User: The target is a Rieske domain-containing protein from Zunongwangia: MKRFLFYSLLSILITGCSASDDGRYNNPNLVDVNFQYRINIESAEFNQLQFPGNQVAIYYEGVGIGGVVVYNVNNDLYLAYELSDPNHIPNPNCPGMTMNGIEATCSCEGNVYNIVTGEQVEGDGEYAMKAYRVETNGRLITISN

My starting minibinder is: NEYQERMKERLELYRDVLVKIVGEERTDEVAEEFKRTMDLKKAIEFFEEVKERVNEKWPELTPEERVDYFRFPHFMERVKEYVENQ

A model of the two together, with the target as the first chain:
Amino acid sequence: MKRFLFYSLLSILITGCSASDDGRYNNPNLVDVNFQYRINIESAEFNQLQFPGNQVAIYYEGVGIGGVVVYNVNNDLYLAYELSDPNHIPNPNCPGMTMNGIEATCSCEGNVYNIVTGEQVEGDGEYAMKAYRVETNGRLITISN
Amino acid sequence: NEYQERMKERLELYRDVLVKIVGEERTDEVAEEFKRTMDLKKAIEFFEEVKERVNEKWPELTPEERVDYFRFPHFMERVKEYVENQ
Repeated sequence: MKRFLFYSLLSILITGCSASDDGRYNNPNLVDVNFQYRINIESAEFNQLQFPGNQVAIYYEGVGIGGVVVYNVNNDLYLAYELSDPNHIPNPNCPGMTMNGIEATCSCEGNVYNIVTGEQVEGDGEYAMKAYRVETNGRLITISN
Repeated sequence: NEYQERMKERLELYRDVLVKIVGEERTDEVAEEFKRTMDLKKAIEFFEEVKERVNEKWPELTPEERVDYFRFPHFMERVKEYVENQ
């Protein structure tokens, strides 16, 4: 009887822990949304992404929560960040941060983030910007979560 | 045109969140009128009405419904740009 109870308790603990282990970015302010969006850097809308140091913000339905900014680090590496401010729950009056150069600004709170690092540069929030997965074949960039 | 078909689809897709913000009767009235007229300017006016009411209803929305709401204004900004460039 003792050994059956011991195994039952151990089994419960193992299964409970695995469900919560997927949180590389644990931010209760931002709901995880599944999406995939593909852009062509040869198109007029996205051709700035052919050049390192440039960015394009995307405020399209189904692309992130409040939007996504894509940044060209170099010819082989792109970054993508969520444009919803990570340091407050979503607010209908500021649905996505706006870009000025490499800085993302939340108009509601005055928080400012550097999209090269994802780190806050104005404000004292706890969370960095939420990064998304980026894949490229040189011409096409696929952003996903 | 593409925006007119997409607007018809979005009014159906986001009906549940729109109902919570402006009510079932108003939401359904707008959706039926849009099916008949395909009038994007009227749809933009409805979006402004939704924006006027959303702050009051915001605490009543689930986290997922709040995400659905943000998808609507992103689409509507594209619609506004299209209409302004006609």

How does it sit on the target?

Model: It has no reliably predicted placement. Every structure and effect here comes from comparing computed models, not from measurement. Each design makes substitutions in the template, meaning the best binder so far.

User: Does Trp58Leu tend to improve or spoil binding?

Model: It tends to spoil predicted binding. Neither version docks convincingly, so contacts cannot explain this change in helix 3.

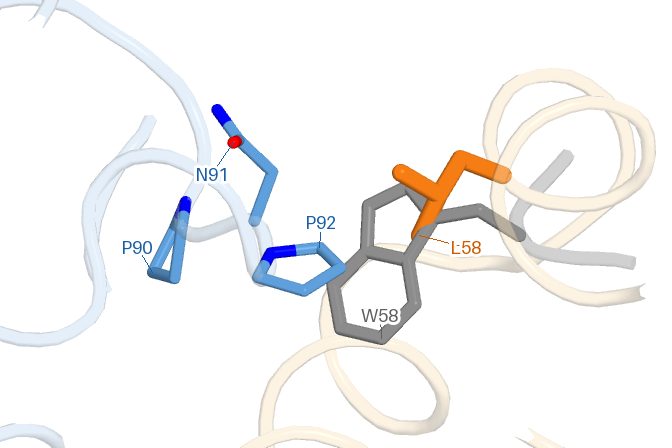
Trp58Leu near target Pro90, Asn91 and Pro92, with the old side chain gray, the new one orange and target residues blue. Only one of the repeated predictions is pictured each time, with dashes for its possible hydrogen bonds; the text goes by what most predictions agree on, which may be fewer bonds.

User: Is the binder improved by Thr27Tyr?

Model: It appears so in the predictions, and this becomes the template. The binder now docks, although Tyr27, in helix 2, makes no consistent target contact, so the benefit may be indirect.

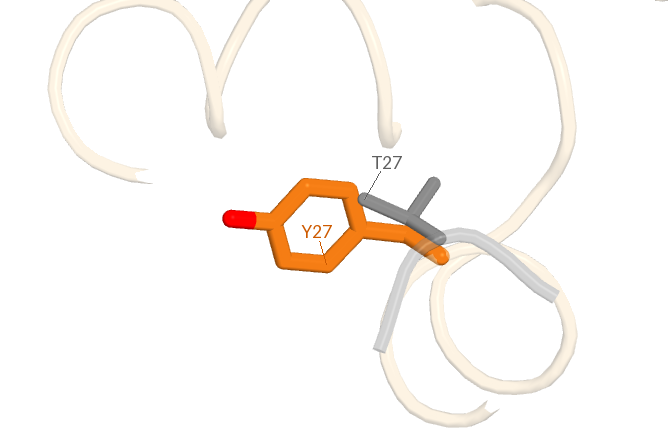
Thr27Tyr, with no target residue close enough to draw.

User: How does Arg78Glu change affinity?

Model: Predicted affinity stays about level, so Arg78 remains. Both side chains rest against target Tyr60 from helix 4, suggesting that charge matters little here. Elsewhere, binder His74 gains a hydrogen bond to the target's Gly66 backbone, while binder Tyr14 loses contact with target Glu61.

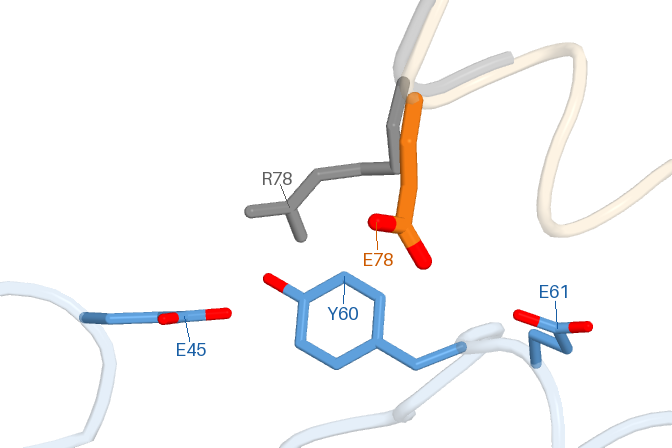
Arg78Glu near target Glu45, Tyr60 and Glu61.

User: Does His74Ser help or hurt?

Model: It hurts predicted binding badly. His74, in helix 4, lies against target Tyr59, Tyr60, Glu61 and Gly66 and hydrogen-bonds to that Tyr60's backbone. Serine is probably too short to span those residues, and the placement becomes uncertain.

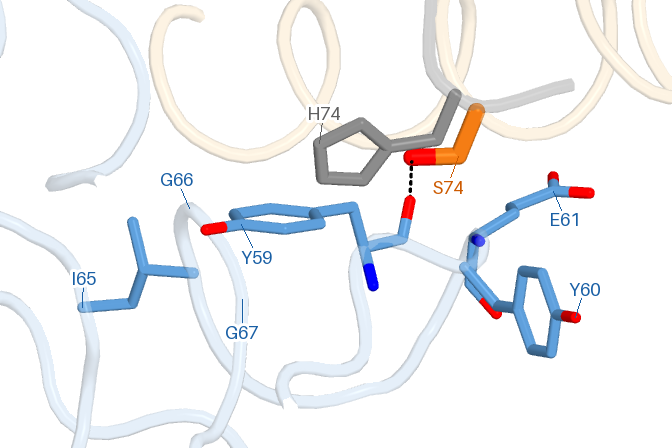
His74Ser near target Tyr59, Tyr60, Glu61 and Gly66.

User: Is the template improved by Arg66Leu, Arg71Asn and Phe75Asn together?

Model: It appears not; modelled binding is far worse. In the template's helix 4, Arg66 grazes target Ile89, Arg71 leans on target Glu61 and Gly62, and Phe75 also meets that glutamate. The design loses its clear placement, but no single substitution can be blamed.

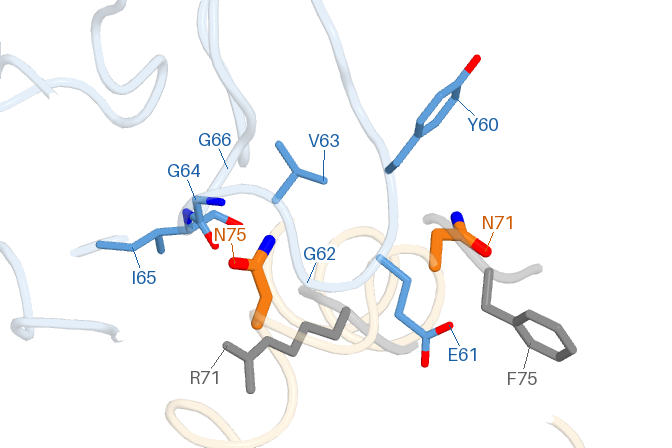
Arg71Asn and Phe75Asn, overlaid on the template's pose near target Glu61 and Gly62.

User: What do Arg66Val, Tyr69Glu and Phe75Gly do to affinity?

Model: They are predicted to lower it greatly, leaving no dependable pose. The binder loses the rings that met target Pro92 and Glu61, along with the arginine brushing target Ile89. Lost packing is a plausible cause, though the effects are entangled.

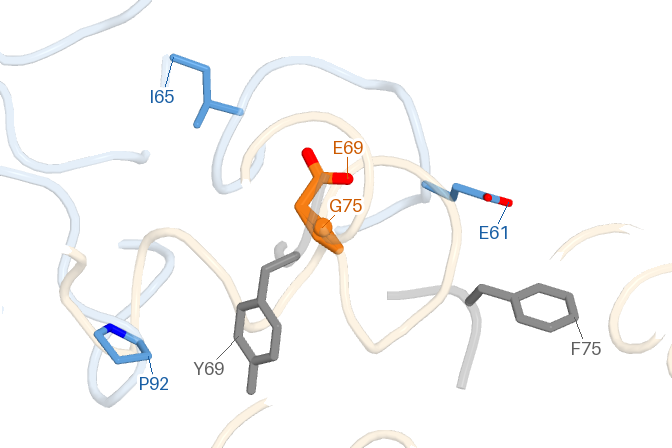
Tyr69Glu and Phe75Gly, overlaid on the template's pose near target Glu61, Ile65 and Pro92.

User: Does Val67Ile tend to improve or spoil binding?

Model: It tends to spoil it in the models. Val67, in helix 4, makes a hydrophobic contact with target Val33. Isoleucine adds just one carbon yet unsettles the docking, which suggests a snug fit.

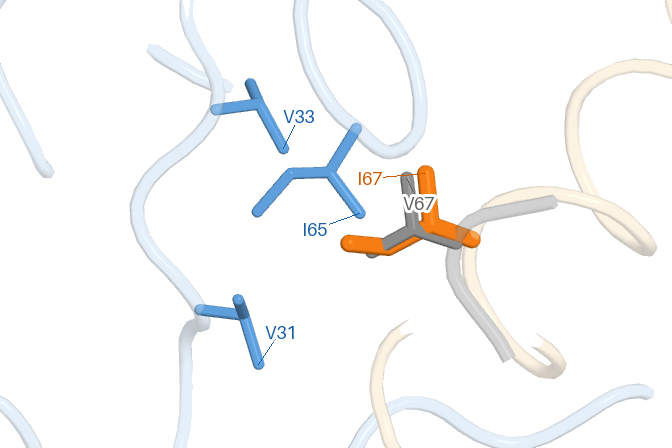
Val67Ile near target Val31, Val33 and Ile65.

User: Is Arg10Asn an improvement?

Model: Apparently not; predicted binding falls sharply. Arg10 reaches from helix 1 to lie against target Glu61 and form a salt bridge. Short, neutral asparagine cannot supply that charge pairing, which may be why no clear pose survives.

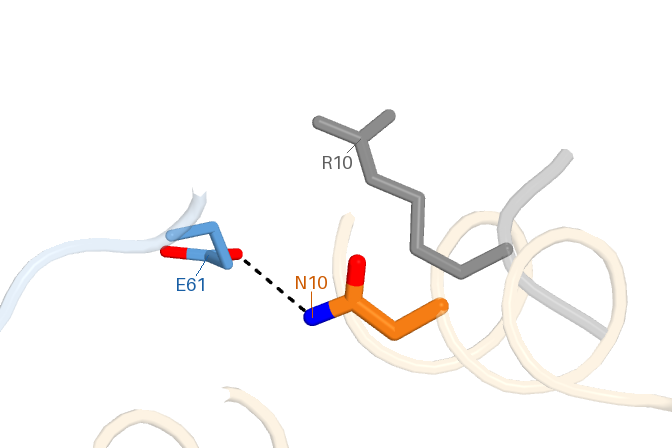
Arg10Asn near target Glu61.

User: How does Arg10Glu change affinity?

Model: It is expected to lower it greatly, again without reliable docking. The salt bridge is lost, and glutamate could repel target Glu61. Since neutral asparagine also fails, losing arginine's charge and reach may be explanation enough.

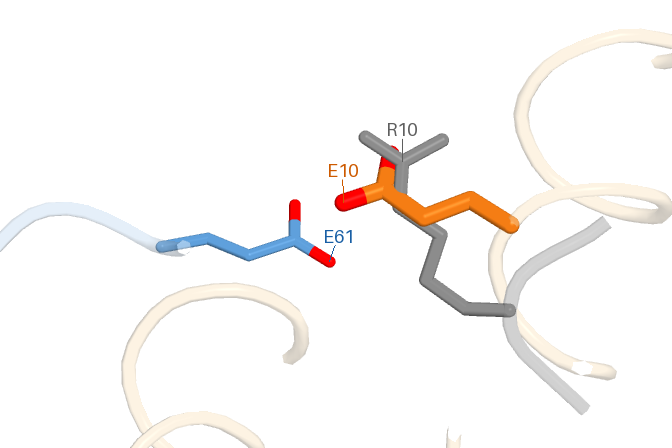
Arg10Glu, overlaid on the template's pose near target Glu61.

User: Does Phe70Trp strengthen or weaken binding?

Model: It weakens computed binding. Phe70, in helix 4, nestles among target Ile65, Pro90, Asn91 and Pro95. Tryptophan is also aromatic, but its larger ring system probably fits poorly, and the placement becomes doubtful.

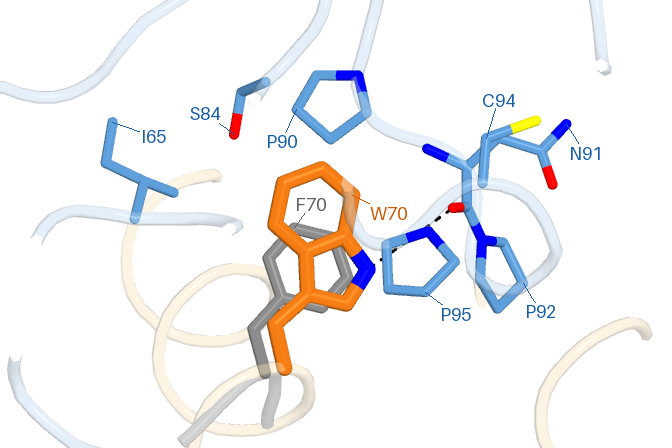
Phe70Trp near target Ile65, Pro90, Asn91 and Pro95.

User: Is the binder improved by Val67Met?

Model: It appears not; predicted binding is much worse, with no settled pose. Methionine, like isoleucine, is hydrophobic but larger than valine, so the contact with target Val33 seems to need a compact side chain.

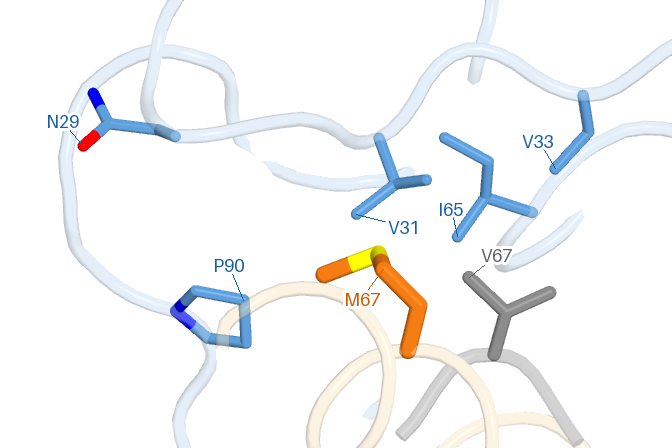
Val67Met near target Val31, Val33 and Ile65.

User: What does Phe70Arg do to affinity?

Model: Modelled affinity drops steeply, and the docking is unresolved. A flexible, charged side chain is probably a poor replacement for a ring against the target's largely nonpolar patch of Ile65 and prolines.

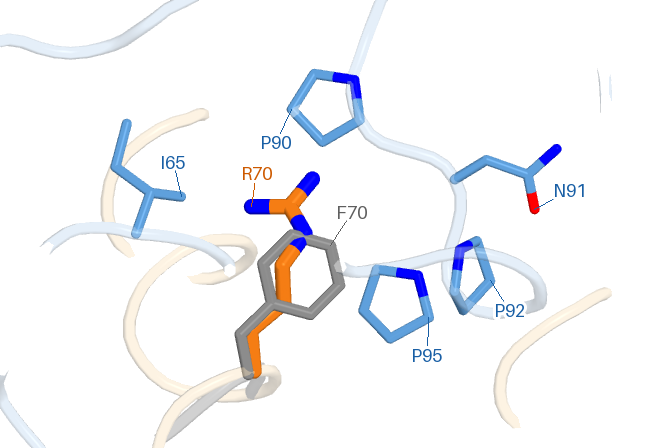
Phe70Arg, overlaid on the template's pose near target Ile65, Pro90 and Pro95.

User: Does Arg71Asn alone tend to improve or spoil binding?

Model: It improves predicted binding greatly and joins Tyr27 in the template. Asn71 keeps the contact with target Glu61 and hydrogen-bonds to the backbone of target Gly62, where arginine only rested. Its short amide seems well placed for that loop. The earlier triple substitution concealed this benefit.

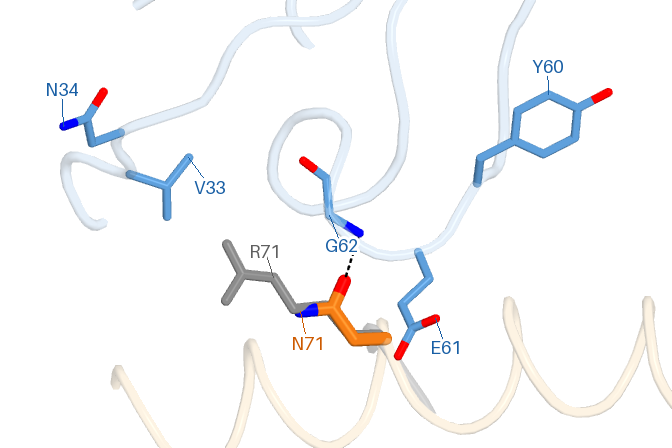
Arg71Asn near target Glu61 and Gly62.

User: Is this template improved by Phe70Asn?

Model: It appears not; computed binding is far worse, with no trustworthy placement. A small polar amide probably cannot cover target Ile65, Pro90, Asn91 and Pro95 as the phenyl ring does.

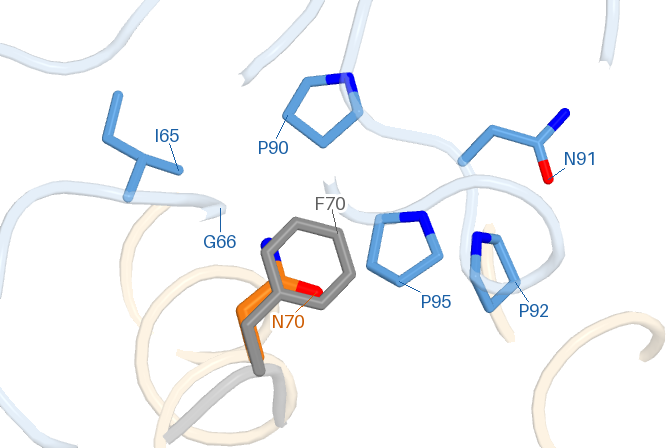
Phe70Asn, overlaid on the template's pose near target Ile65, Pro90, Asn91 and Pro95.

User: How does Trp58Met change affinity?

Model: It is predicted to lower it sharply. In this template, Trp58 lies along target Pro90, Asn91 and Pro92 and hydrogen-bonds to that Pro90's backbone. Methionine offers neither the flat ring nor its NH donor, which may explain the loss of a defined pose.

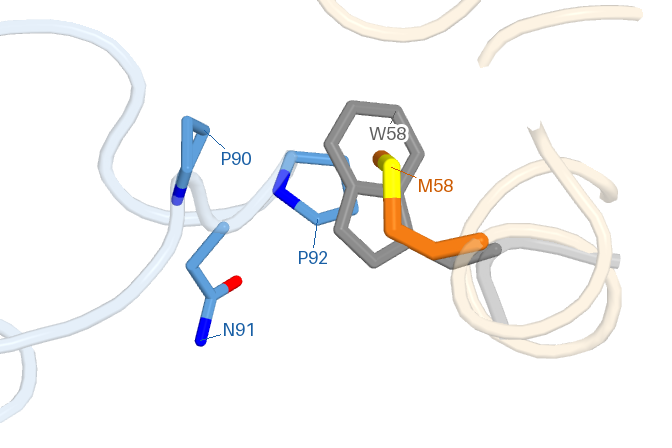
Trp58Met, overlaid on the template's pose near target Pro90, Asn91 and Pro92.

User: Do Trp58Ala, Val67Tyr and Asn71Arg together help or hurt?

Model: They hurt modelled binding severely and leave the placement uncertain. The design gives up the side chains bonding to the target backbone at Pro90 and Gly62, and adds bulk beside target Val33. Any of these could contribute.

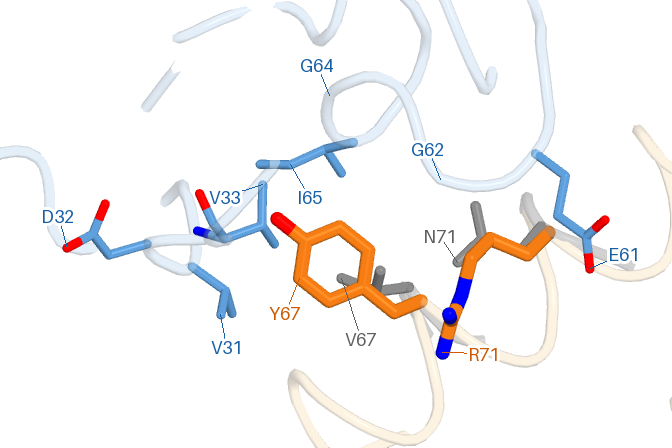
Val67Tyr and Asn71Arg, overlaid on the template's pose near target Val33, Glu61 and Gly62.

User: Is the binder improved by Asn55Glu, Trp58Phe and His74Lys?

Model: Apparently not; predicted binding is far weaker, without convincing docking. The replaced side chains hydrogen-bond, respectively, to target Asn93 and the backbones of target Pro90 and Tyr60. This design cannot show which change matters most.

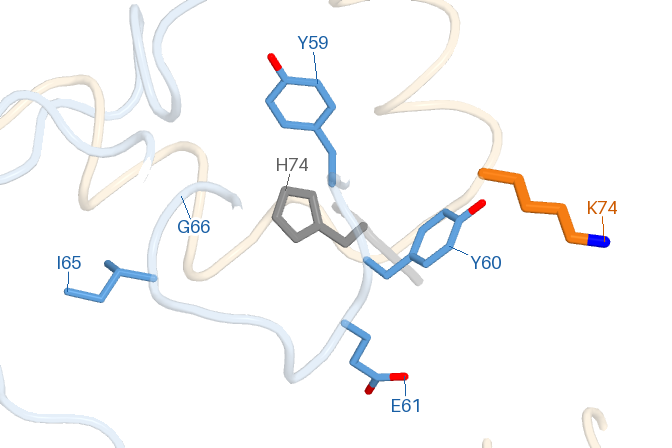
His74Lys, overlaid on the template's pose near target Tyr59, Tyr60, Glu61 and Gly66.

User: How do Pro59Lys, Pro73Gln and His74Lys change affinity?

Model: They are predicted to raise it greatly, and all three enter the template. Lys74 keeps histidine's packing partners but moves the backbone hydrogen bond from target Tyr60 to target Ile65. Gln73 skims target Pro92 and Pro95, where proline had no regular contact. Position 59 has no lasting contact either way, and binder Trp58 loses touch with target Asn91. Removing prolines may steady helices 3 and 4, but no substitution earns the credit alone.

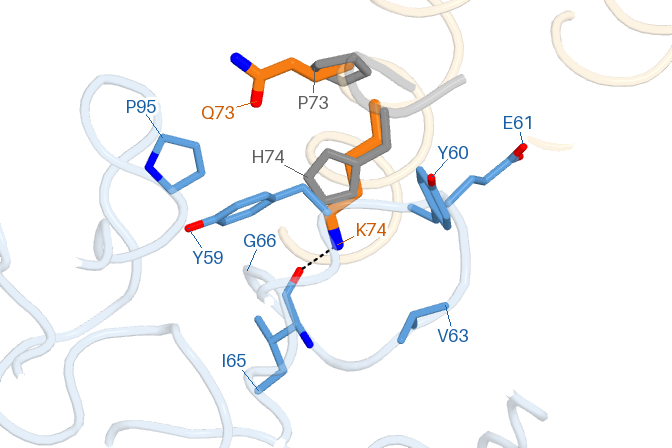
His74Lys and Pro73Gln near target Tyr60, Ile65, Gly66 and Pro95.

User: Do Met38Gly, Asn71Lys and Lys74Phe tend to improve or spoil binding?

Model: They seem to do neither in the predictions, so the template stays. Lys71 and Phe74 lose the hydrogen bonds to target Gly62 and Ile65 but still press against that loop. Binder Phe75 gains contact with target Glu61, perhaps compensating. Position 38, in a binder loop, makes no consistent contact before or after.

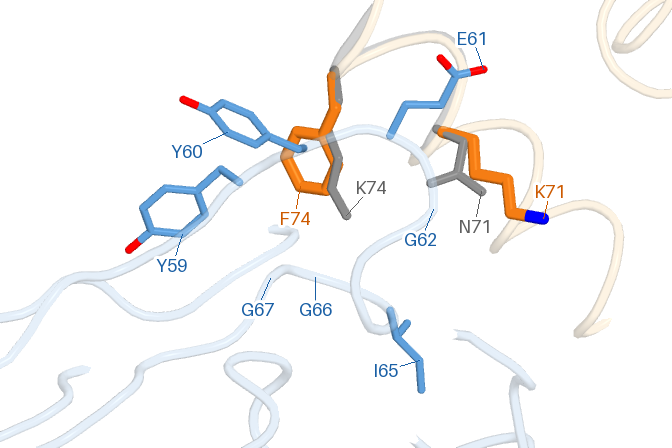
Lys74Phe and Asn71Lys near target Tyr59, Tyr60, Glu61 and Gly62.

User: Which design is best overall?

Model: The one carrying Thr27Tyr, Pro59Lys, Arg71Asn, Pro73Gln and His74Lys. It has a confidently modelled interface and is predicted to bind far better than the start.

Its sequence is: NEYQERMKERLELYRDVLVKIVGEERYDEVAEEFKRTMDLKKAIEFFEEVKERVNEKWKELTPEERVDYFNFQKFMERVKEYVENQ

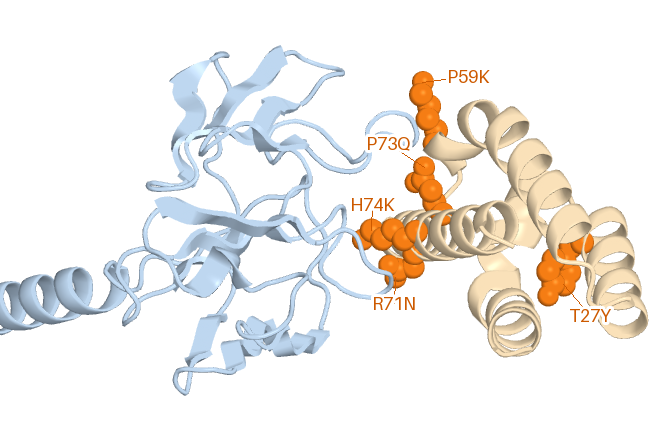
The final complex, with the target pale blue, the binder pale orange and side chains that differ from the start as orange spheres.

User: What does this target want from a binder?

Model: The predictions favor close fits to its loops. Around target Glu61, they favor binder Arg10 for a salt bridge and Asn71 for a backbone hydrogen bond, with binder Tyr14 also bonding to the glutamate. Binder position 74 seems to need enough bulk to span target Tyr59 to Gly66: lysine features in the best design, and histidine and phenylalanine also cover that surface.

Around target Pro90 to Pro95, they favor the rings of binder Trp58 and Phe70. Binder Val54 and Tyr69 add packing against target Pro92, and binder Asn55 hydrogen-bonds to target Asn93. At target Val33 they favor compact Val67, while binder Pro63 meets target Val31. Tyr27 is worth keeping although contacts do not explain its benefit, and Lys59 and Gln73 are supported only together with Lys74.

The predictions argue against losing the binder's positive charge at 10, replacing tryptophan at 58, enlarging 67, putting a bulkier or polar side chain at 70, or shrinking 74 to serine.